Substitutions in a minibinder against thioredoxin

Target, thioredoxin: MTTVNLTHDTFESTVTDNPLVLVDFWASYCRPCQAFAPIYERSARTHPDVVHAKVDTQAERELAAAAGIRSIPTILAFRDGVLVYSQAGALPPAVLENLIDQMKSLDMDTVRAKIAARRAATAR

Starting minibinder, 67 residues: DPELAALLAALDRIFLQPGDEEAKARFRAYFERRGESPERTERILRLAEVNAGNPIALRFMRRFFSQ

In silico complex, binder last:
């Protein structure tokens, strides 16, 4: 599989309809983004069960601003719609592989229970 | 924009208390008035619910709809 371009209009459906989503915020002028692009594209071919989305921050200024992008590249990860990872900086291949392994190994029943417990504690 | 302010207030309430049915009703009404599909509206509500208590996600969603 290849990477997919993500826009303001497709963001929520992409992260809700797919259990495993990565989002790479990038721009063509960004040299670390250029170096990361082939790593990300290879990962997309290796892991077709993970959506590898890309946001062109020059074309999607509003989406980048919403995400609070302060430097590029920035990688977000979503598991079952839950934002579980947010980090600025290009990822070496081994780090990206480890992130994907961590996303797949999350116990989502436990994650949802922790969120529910946190909500109950806040409501007190 | 008073409608946007009401949407953001409803979103804040949902992030604090995802069982707040009044806040969800106000949230749905905003998208219904704009002609948004119920399916998309429920996706957005589910995103708010599953991310409740995560301030990074709240800021993202608030900014997302303020655009």
């Amino acid at each position: 599989m290849t990477t997919v371009n993500l826009t303001h209009d497709t963001f929520e459906s992409t992260v809700t309809d797919n259990p495993l989503v990565l989002v790479d915020f990038w721009a063509s002028y960004c040299r670390p983004c250029q170096a990361f692009a082939p790593i990300y594209e290879r990962s997309a071919r290796t892991h077709p069960d993970v959506v590898h989305a890309k946001v062109d921050t020059q074309a999607e200024r509003e989406l980048a601003a919403a995400a609070g992008i302060r430097s590029i590249p920035t990688i977000l990860a979503f598991r079952d719609g839950v934002l579980v990872y947010s980090q600025a900086g290009a990822l070496p291949p081994a780090v990206l592989e480890n992130l994907i392994d961590q996303m797949k190994s999350l116990d989502m029943d436990t994650v949802r229970a922790k969120i529910a417990a946190r909500r109950a504690a806040t409501a007190r | 924009d008073p409608e946007l302010a009401a949407l953001l207030a409803a979103l804040d309430r949902i992030f604090l208390q995802p069982g707040d049915e009044e806040a969800k009703a106000r949230f749905r009404a905003y998208f219904e008035r704009r002609g948004e599909s119920p399916e998309r509206t429920e996706r957005i509500l589910r995103l708010a619910e599953v991310n409740a208590g995560n301030p990074i996600a709240l800021r993202f969603m608030r900014r997302f709809f303020s655009q």

The site combined a polar helical stretch of the target (E12, S13, T16), a hydrophobic patch (F11, L63, A66, A67) and a loop running into a strand (G81 to L83). Binder helix 3 laid R40, R43 and L47 along the polar stretch and reached the strand with V50 and N51. Binder helix 4 set F60 on the patch with F64 beside it, and binder P18, in a loop, rested against target R119.

All structures and binding effects described here were computed, and none was measured. Each mutant was built on and compared with the template, meaning the best design up to that point.

Mutant 1. With Q17E/I56E swapped in, the design ended up a much stronger predicted binder. Binder I56, in helix 4, had rested on target L83, whereas E56 only grazed target S86. Loop position 17 made no lasting contact as either residue. Elsewhere, binder R63 gained hydrogen bonds to the backbone of target A65 and A66. A polar residue at 56 may have let helix 4 settle better, but the effects of the two substitutions were not separated. Both went into the template.

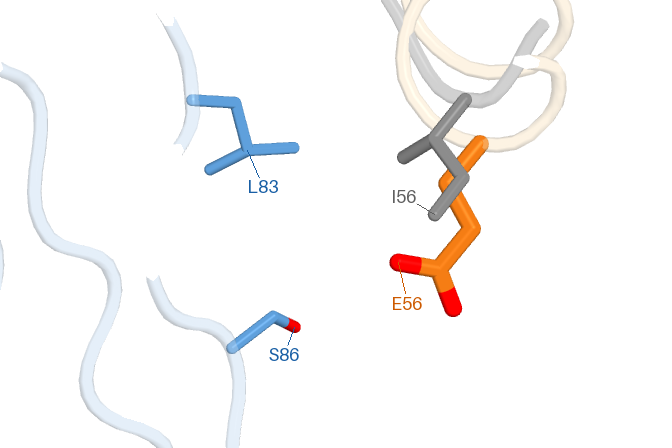
I56E near target L83 and S86, with the old side chain in gray, the new one in orange and target residues in blue. Only one of the repeated predictions is pictured each time, with dashes for its possible hydrogen bonds; only those that persist from model to model count as bonds in the text.

Mutant 2. The predicted interaction between the target and the E17V/R40Y variant suffered badly. Binder R40, in helix 3, had formed a salt bridge with target E12. Tyrosine still lay against E12 but could not pair with its charge. V17 stayed clear of the target, although binder L16 picked up target T122. The lost salt bridge was a plausible cause, with a contribution from E17V not excluded. The template was kept.

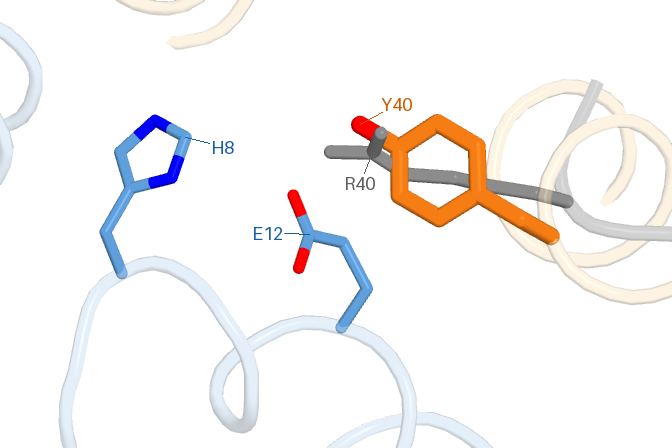
R40Y with target H8 and E12.

Mutant 3. Note: G19P was expected to weaken the complex with the target greatly. Binder G19 sat in a loop with no persistent target contact, and the mutant could not be placed reliably, so contacts offered no explanation. Proline may have ruled out a backbone shape open to glycine. G19 stayed.

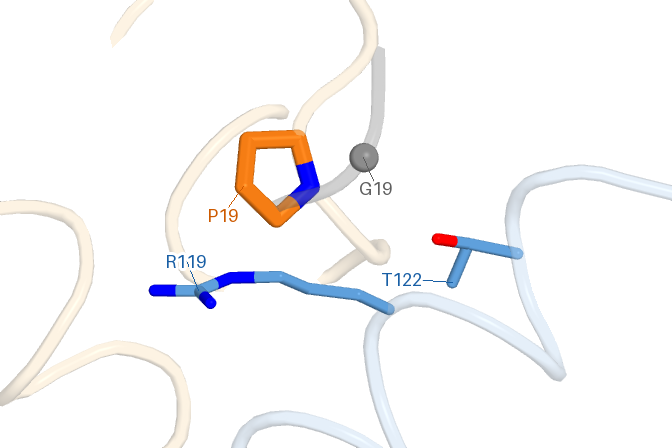
G19P overlaid on the template's pose, with target R119 and T122.

Mutant 4. In this binder, R43K/F60Y sharply reduced predicted binding. Like R43, K43 touched target S13 and formed a salt bridge with D17, but it gave up T16. Binder F60 had covered target F11, L63, A66 and A67. Y60 instead lay against A67, L76 and L83 and hydrogen-bonded to S86. Binder R63 lost its bonds to the target backbone, while R40 gained a salt bridge to target D9. The hydroxyl may have drawn the ring off the hydrophobic patch toward a polar partner, though R43K could have shared the cost. Neither was kept.

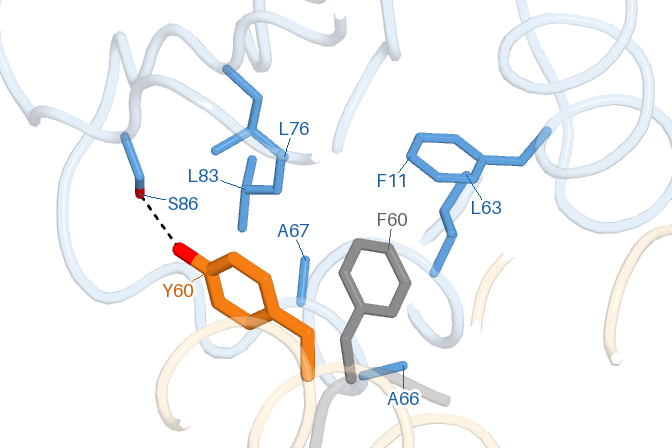
F60Y among target F11, L63, A66, A67, L76, L83 and S86.

Mutant 5. Swapping in N51M gave a far weaker binder in the prediction. Binder N51, in helix 3, had hydrogen-bonded to the backbone of target G81 and L83, and with methionine no dependable binding mode emerged. An asparagine amide can both donate and accept hydrogen bonds, which suits exposed backbone, and methionine probably left those groups without a partner. N51 stayed.

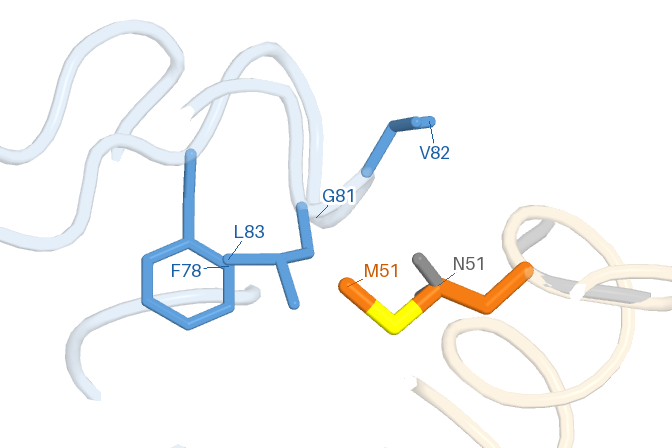
N51M overlaid on the template's pose, with target F78, G81, V82 and L83.

Mutant 6. The modelled interaction between the target and the R46W/E56I variant suffered heavily. In binder helix 3, R46 had hydrogen-bonded to the backbone of target T16, whereas W46 simply leaned on T16, D80 and G81. The restored I56 brushed target L83 in place of S86. Also lost were the salt bridge from binder R43 to target D17, and both the R63 hydrogen bond and the F64 packing at target A66. Both binder helices thus seemed disturbed, and either substitution could have been responsible. The pair was dropped.

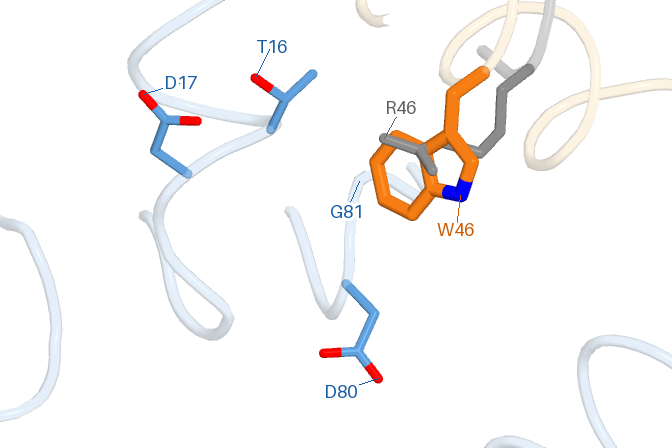
R46W with target T16, D17, D80 and G81.

Mutant 7. Note: A52L was expected to make the complex much weaker. Binder A52, in the loop after helix 3, had no regular contact in the template, while leucine reached target R119. An added contact did not explain the loss, though the larger side chain may have crowded this loop against the target helix. A52 stayed.

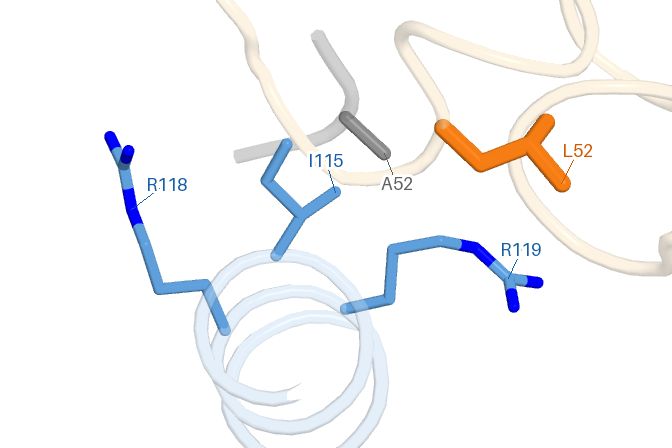
A52L with target I115, R118 and R119.

Mutant 8. In this binder, R40F/F60I greatly reduced computed binding, and the mutant's position on the target was uncertain. Phenylalanine at 40 removed the charge that had paired with target E12. Isoleucine at 60 put a shorter, branched side chain where a flat ring had spanned the target's hydrophobic patch. Either loss might have sufficed, and the template stood.

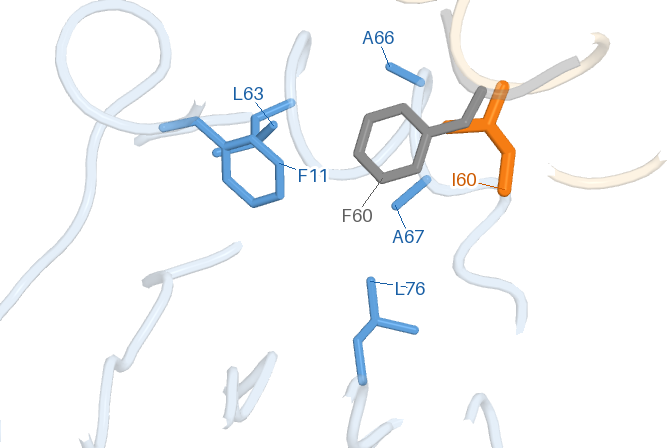
F60I overlaid on the template's pose, with target F11, L63, A66, A67 and L76.

Mutant 9. With A52V/F60L swapped in, the design ended up a much weaker predicted binder. Its modelled complex was too uncertain for new contacts to be read. Leucine kept binder position 60 hydrophobic but perhaps could not cover target F11, L63, A66 and A67 as the ring had. Valine also added bulk at 52, where leucine alone had been costly, so F60L could not be singled out. Neither was carried forward.

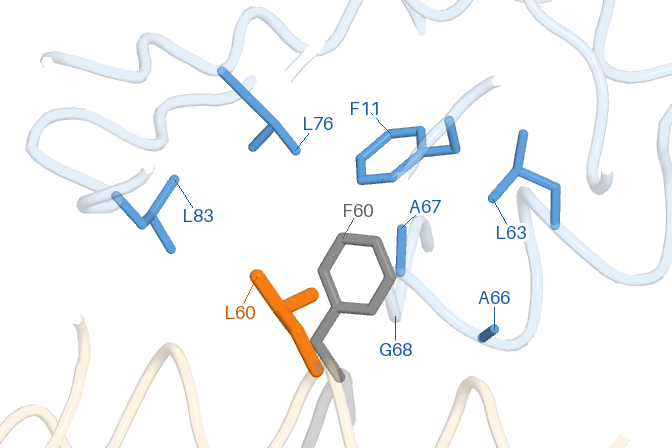
F60L among target F11, L63, A66, A67, G68, L76 and L83.

Mutant 10. The predicted interaction between the target and the R43D/E49I variant suffered severely, with no credible bound arrangement. Binder R43 had lain across target S13 and T16 and paired with D17, so aspartate there would likely have been repelled by this acidic stretch. Binder E49, also in helix 3, had made no stable contact, but isoleucine could have affected the helix itself. The template was unchanged.

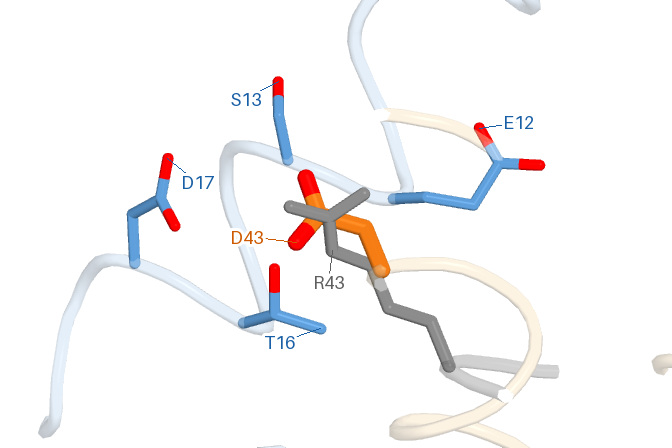
R43D with target E12, S13, T16 and D17.

Mutant 11. Note: N51L/A52I was expected to weaken the complex by a wide margin. The binder could not be positioned with confidence. Leucine is close to asparagine in size but has no amide for the backbone of target G81 and L83, and isoleucine enlarged binder position 52, which had sat clear of the target. The result agreed with the earlier single substitutions at both positions, and the pair was dropped.

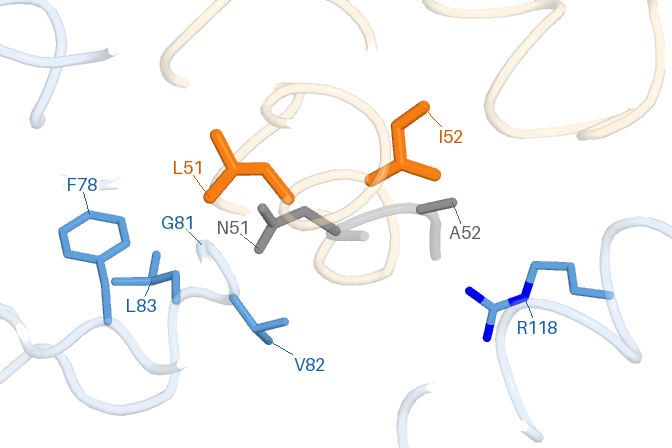
N51L/A52I overlaid on the template's pose, with target F78, G81, V82, L83 and R118.

Mutant 12. In this binder, R43G/R59M reduced predicted binding. Glycine at 43 gave up target S13 and the salt bridge to D17, keeping only a faint touch on T16, and binder R40 no longer packed against target E12. In helix 4, M59 skimmed target A66 just as R59 had. The contact changes pointed toward position 43, where glycine may also have loosened the helix, but did not prove it. Both arginines stayed.

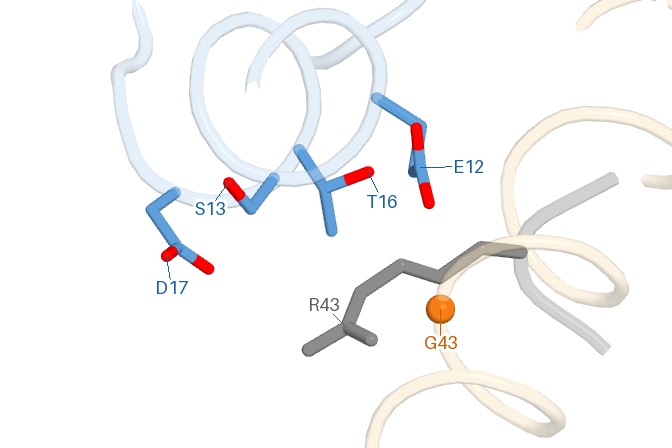
R43G with target E12, S13, T16 and D17.

Mutant 13. Swapping in V50Y left a weaker binder in the model. Binder V50, in helix 3, had fitted against target G81 and V82, while tyrosine retained only G81. The ring was probably too large to nestle against the target valine as a compact aliphatic group could. V50 stayed.

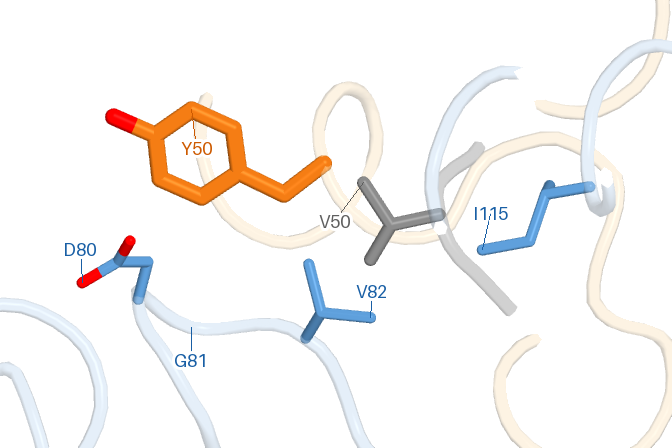
V50Y with target D80, G81, V82 and I115.

Mutant 14. The computed interaction between the target and the G53Q/R63F variant suffered greatly, and no trustworthy placement was found. Binder R63 had rested on target A66 and hydrogen-bonded to the backbone of A65 and A66, near the end of a helix. Exposed carbonyls at such a place suit arginine, and a phenyl ring has no donor for them. Binder G53 had only grazed target R118, but replacing a loop glycine may have carried its own cost. Neither substitution was kept.

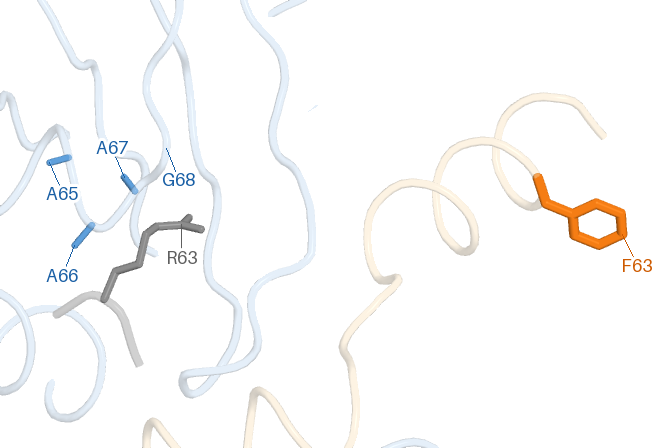
R63F overlaid on the template's pose, with target A65, A66, A67 and G68.

Mutant 15. Note: E17Q/F60I was expected to leave the complex far weaker. The bound geometry was unreliable. Binder position 17 had held no firm contact as either glutamate or glutamine, so removal of the F60 ring from the target's hydrophobic patch seemed the likelier cause. This matched mutant 8, although F60I was paired with another substitution both times. The template stood.

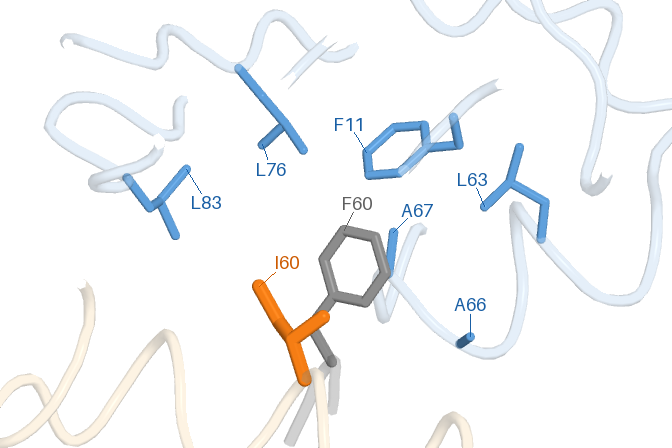
F60I among target F11, L63, A66, A67, L76 and L83.

Mutant 16. In this binder, L16E/E17S boosted predicted binding. Neither position, at the junction of helix 1 and the following loop, had engaged the target in the template. Now E16 made a backbone hydrogen bond to target R118, and S17 lay against T122. Target T122 also gained packing from binder P18 and a backbone hydrogen bond with G19. The loop appeared to have settled onto the target's last helix, outweighing a new close approach between the like charges of binder K24 and target R119. Both substitutions entered the template, their separate shares unknown.

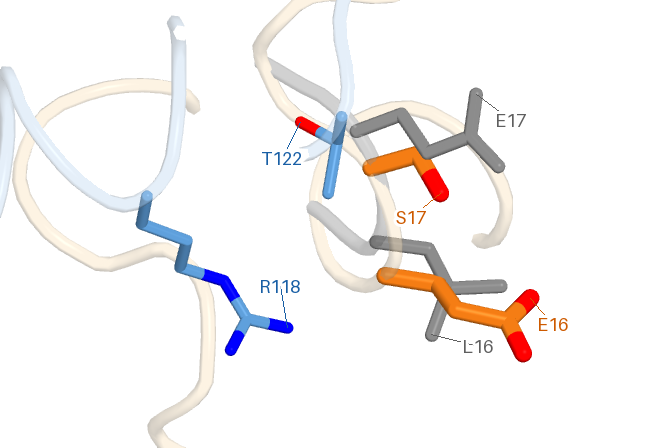
L16E/E17S with target R118 and T122.

Mutant 17. With P18S/V50T swapped in, the design ended up a far weaker predicted binder. Binder P18 had touched target R118, R119 and T122, and serine kept only R119. T50 held on to target G81 and V82 but lost I115. The bond between binder G19 and target T122 disappeared, as did the packing of R40 against target E12 and of F60 against target L76, though binder A52 picked up target R119. Serine may have slackened the loop, and threonine put a hydroxyl beside nonpolar side chains. Neither was kept.

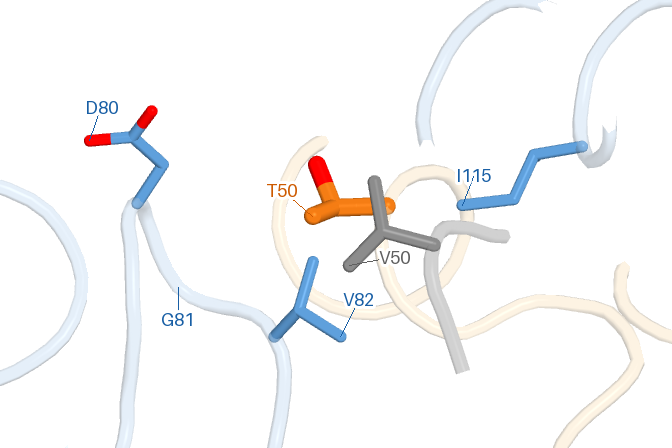
V50T with target D80, G81, V82 and I115.

Mutant 18. The predicted interaction between the target and the I44Y variant benefited. Binder I44, in helix 3, had scarcely reached target E12, whereas tyrosine packed against it. One turn away, binder R40 gained a salt bridge with target D9 and a hydrogen bond to its backbone, while binder Q67 lost its bond to the backbone of target E62. The longer side chain probably filled a gap and steadied helix 3 along the acidic stretch. I44Y was carried forward.

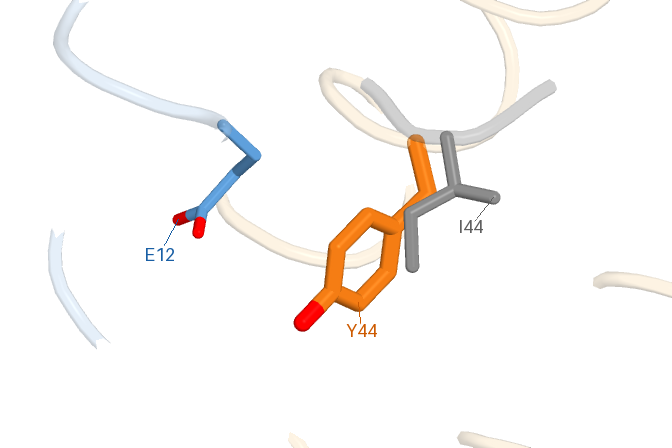
I44Y with target E12.

The best design overall was mutant 18, which differed from the start by L16E/Q17S/I44Y/I56E. It was predicted to bind far better than the start, and its interface was modelled with confidence.

Final sequence: DPELAALLAALDRIFESPGDEEAKARFRAYFERRGESPERTERYLRLAEVNAGNPEALRFMRRFFSQ

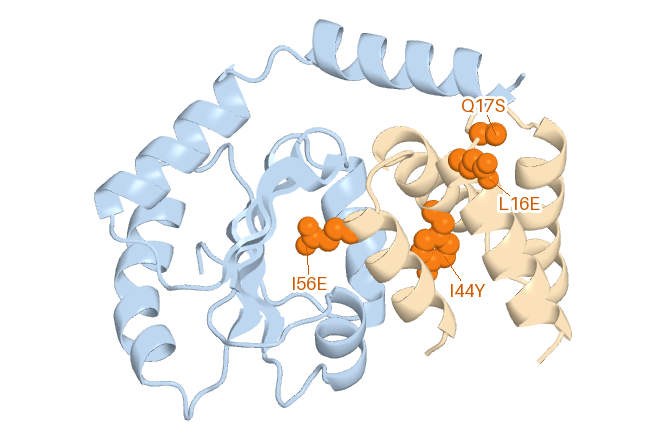
The whole final complex, with the target in pale blue, the binder in pale orange and side chains that differ from the start as orange spheres.

Along the target's acidic helix, the predictions favored arginines at binder 40 and 43, pairing with target D9, E12 and D17, supported by Y44 on target E12 and by L47, which was never varied. At the strand they favored asparagine at binder 51 for the backbone of target G81 and L83, flanked by a compact valine at 50 and a small alanine at 52. On the hydrophobic patch they favored phenylalanine at binder 60, next to the unvaried F64, with arginine at 63 bonding to the backbone of target A65 and A66. At the rim, the preferred design had glutamate at 56, hydrogen-bonded to target S86 in the final model, and the E16, S17, P18 and G19 segment beside the target's last helix. Single substitutions supported the choices at binder 19, 44, 50, 51 and 52, while the other preferences were inferred from pairs.

The predictions disfavored hydrophobic replacements for the binder's salt-bridging and backbone-bonding residues (R40, R46, N51 and R63), extra bulk at 50 or 52, and changes to P18 or G19. Even conservative replacements of R43 or F60 appeared only in mutants with weaker predicted binding. A larger side chain was favored at 44, where the original had fallen short of the target and had no polar bond to lose.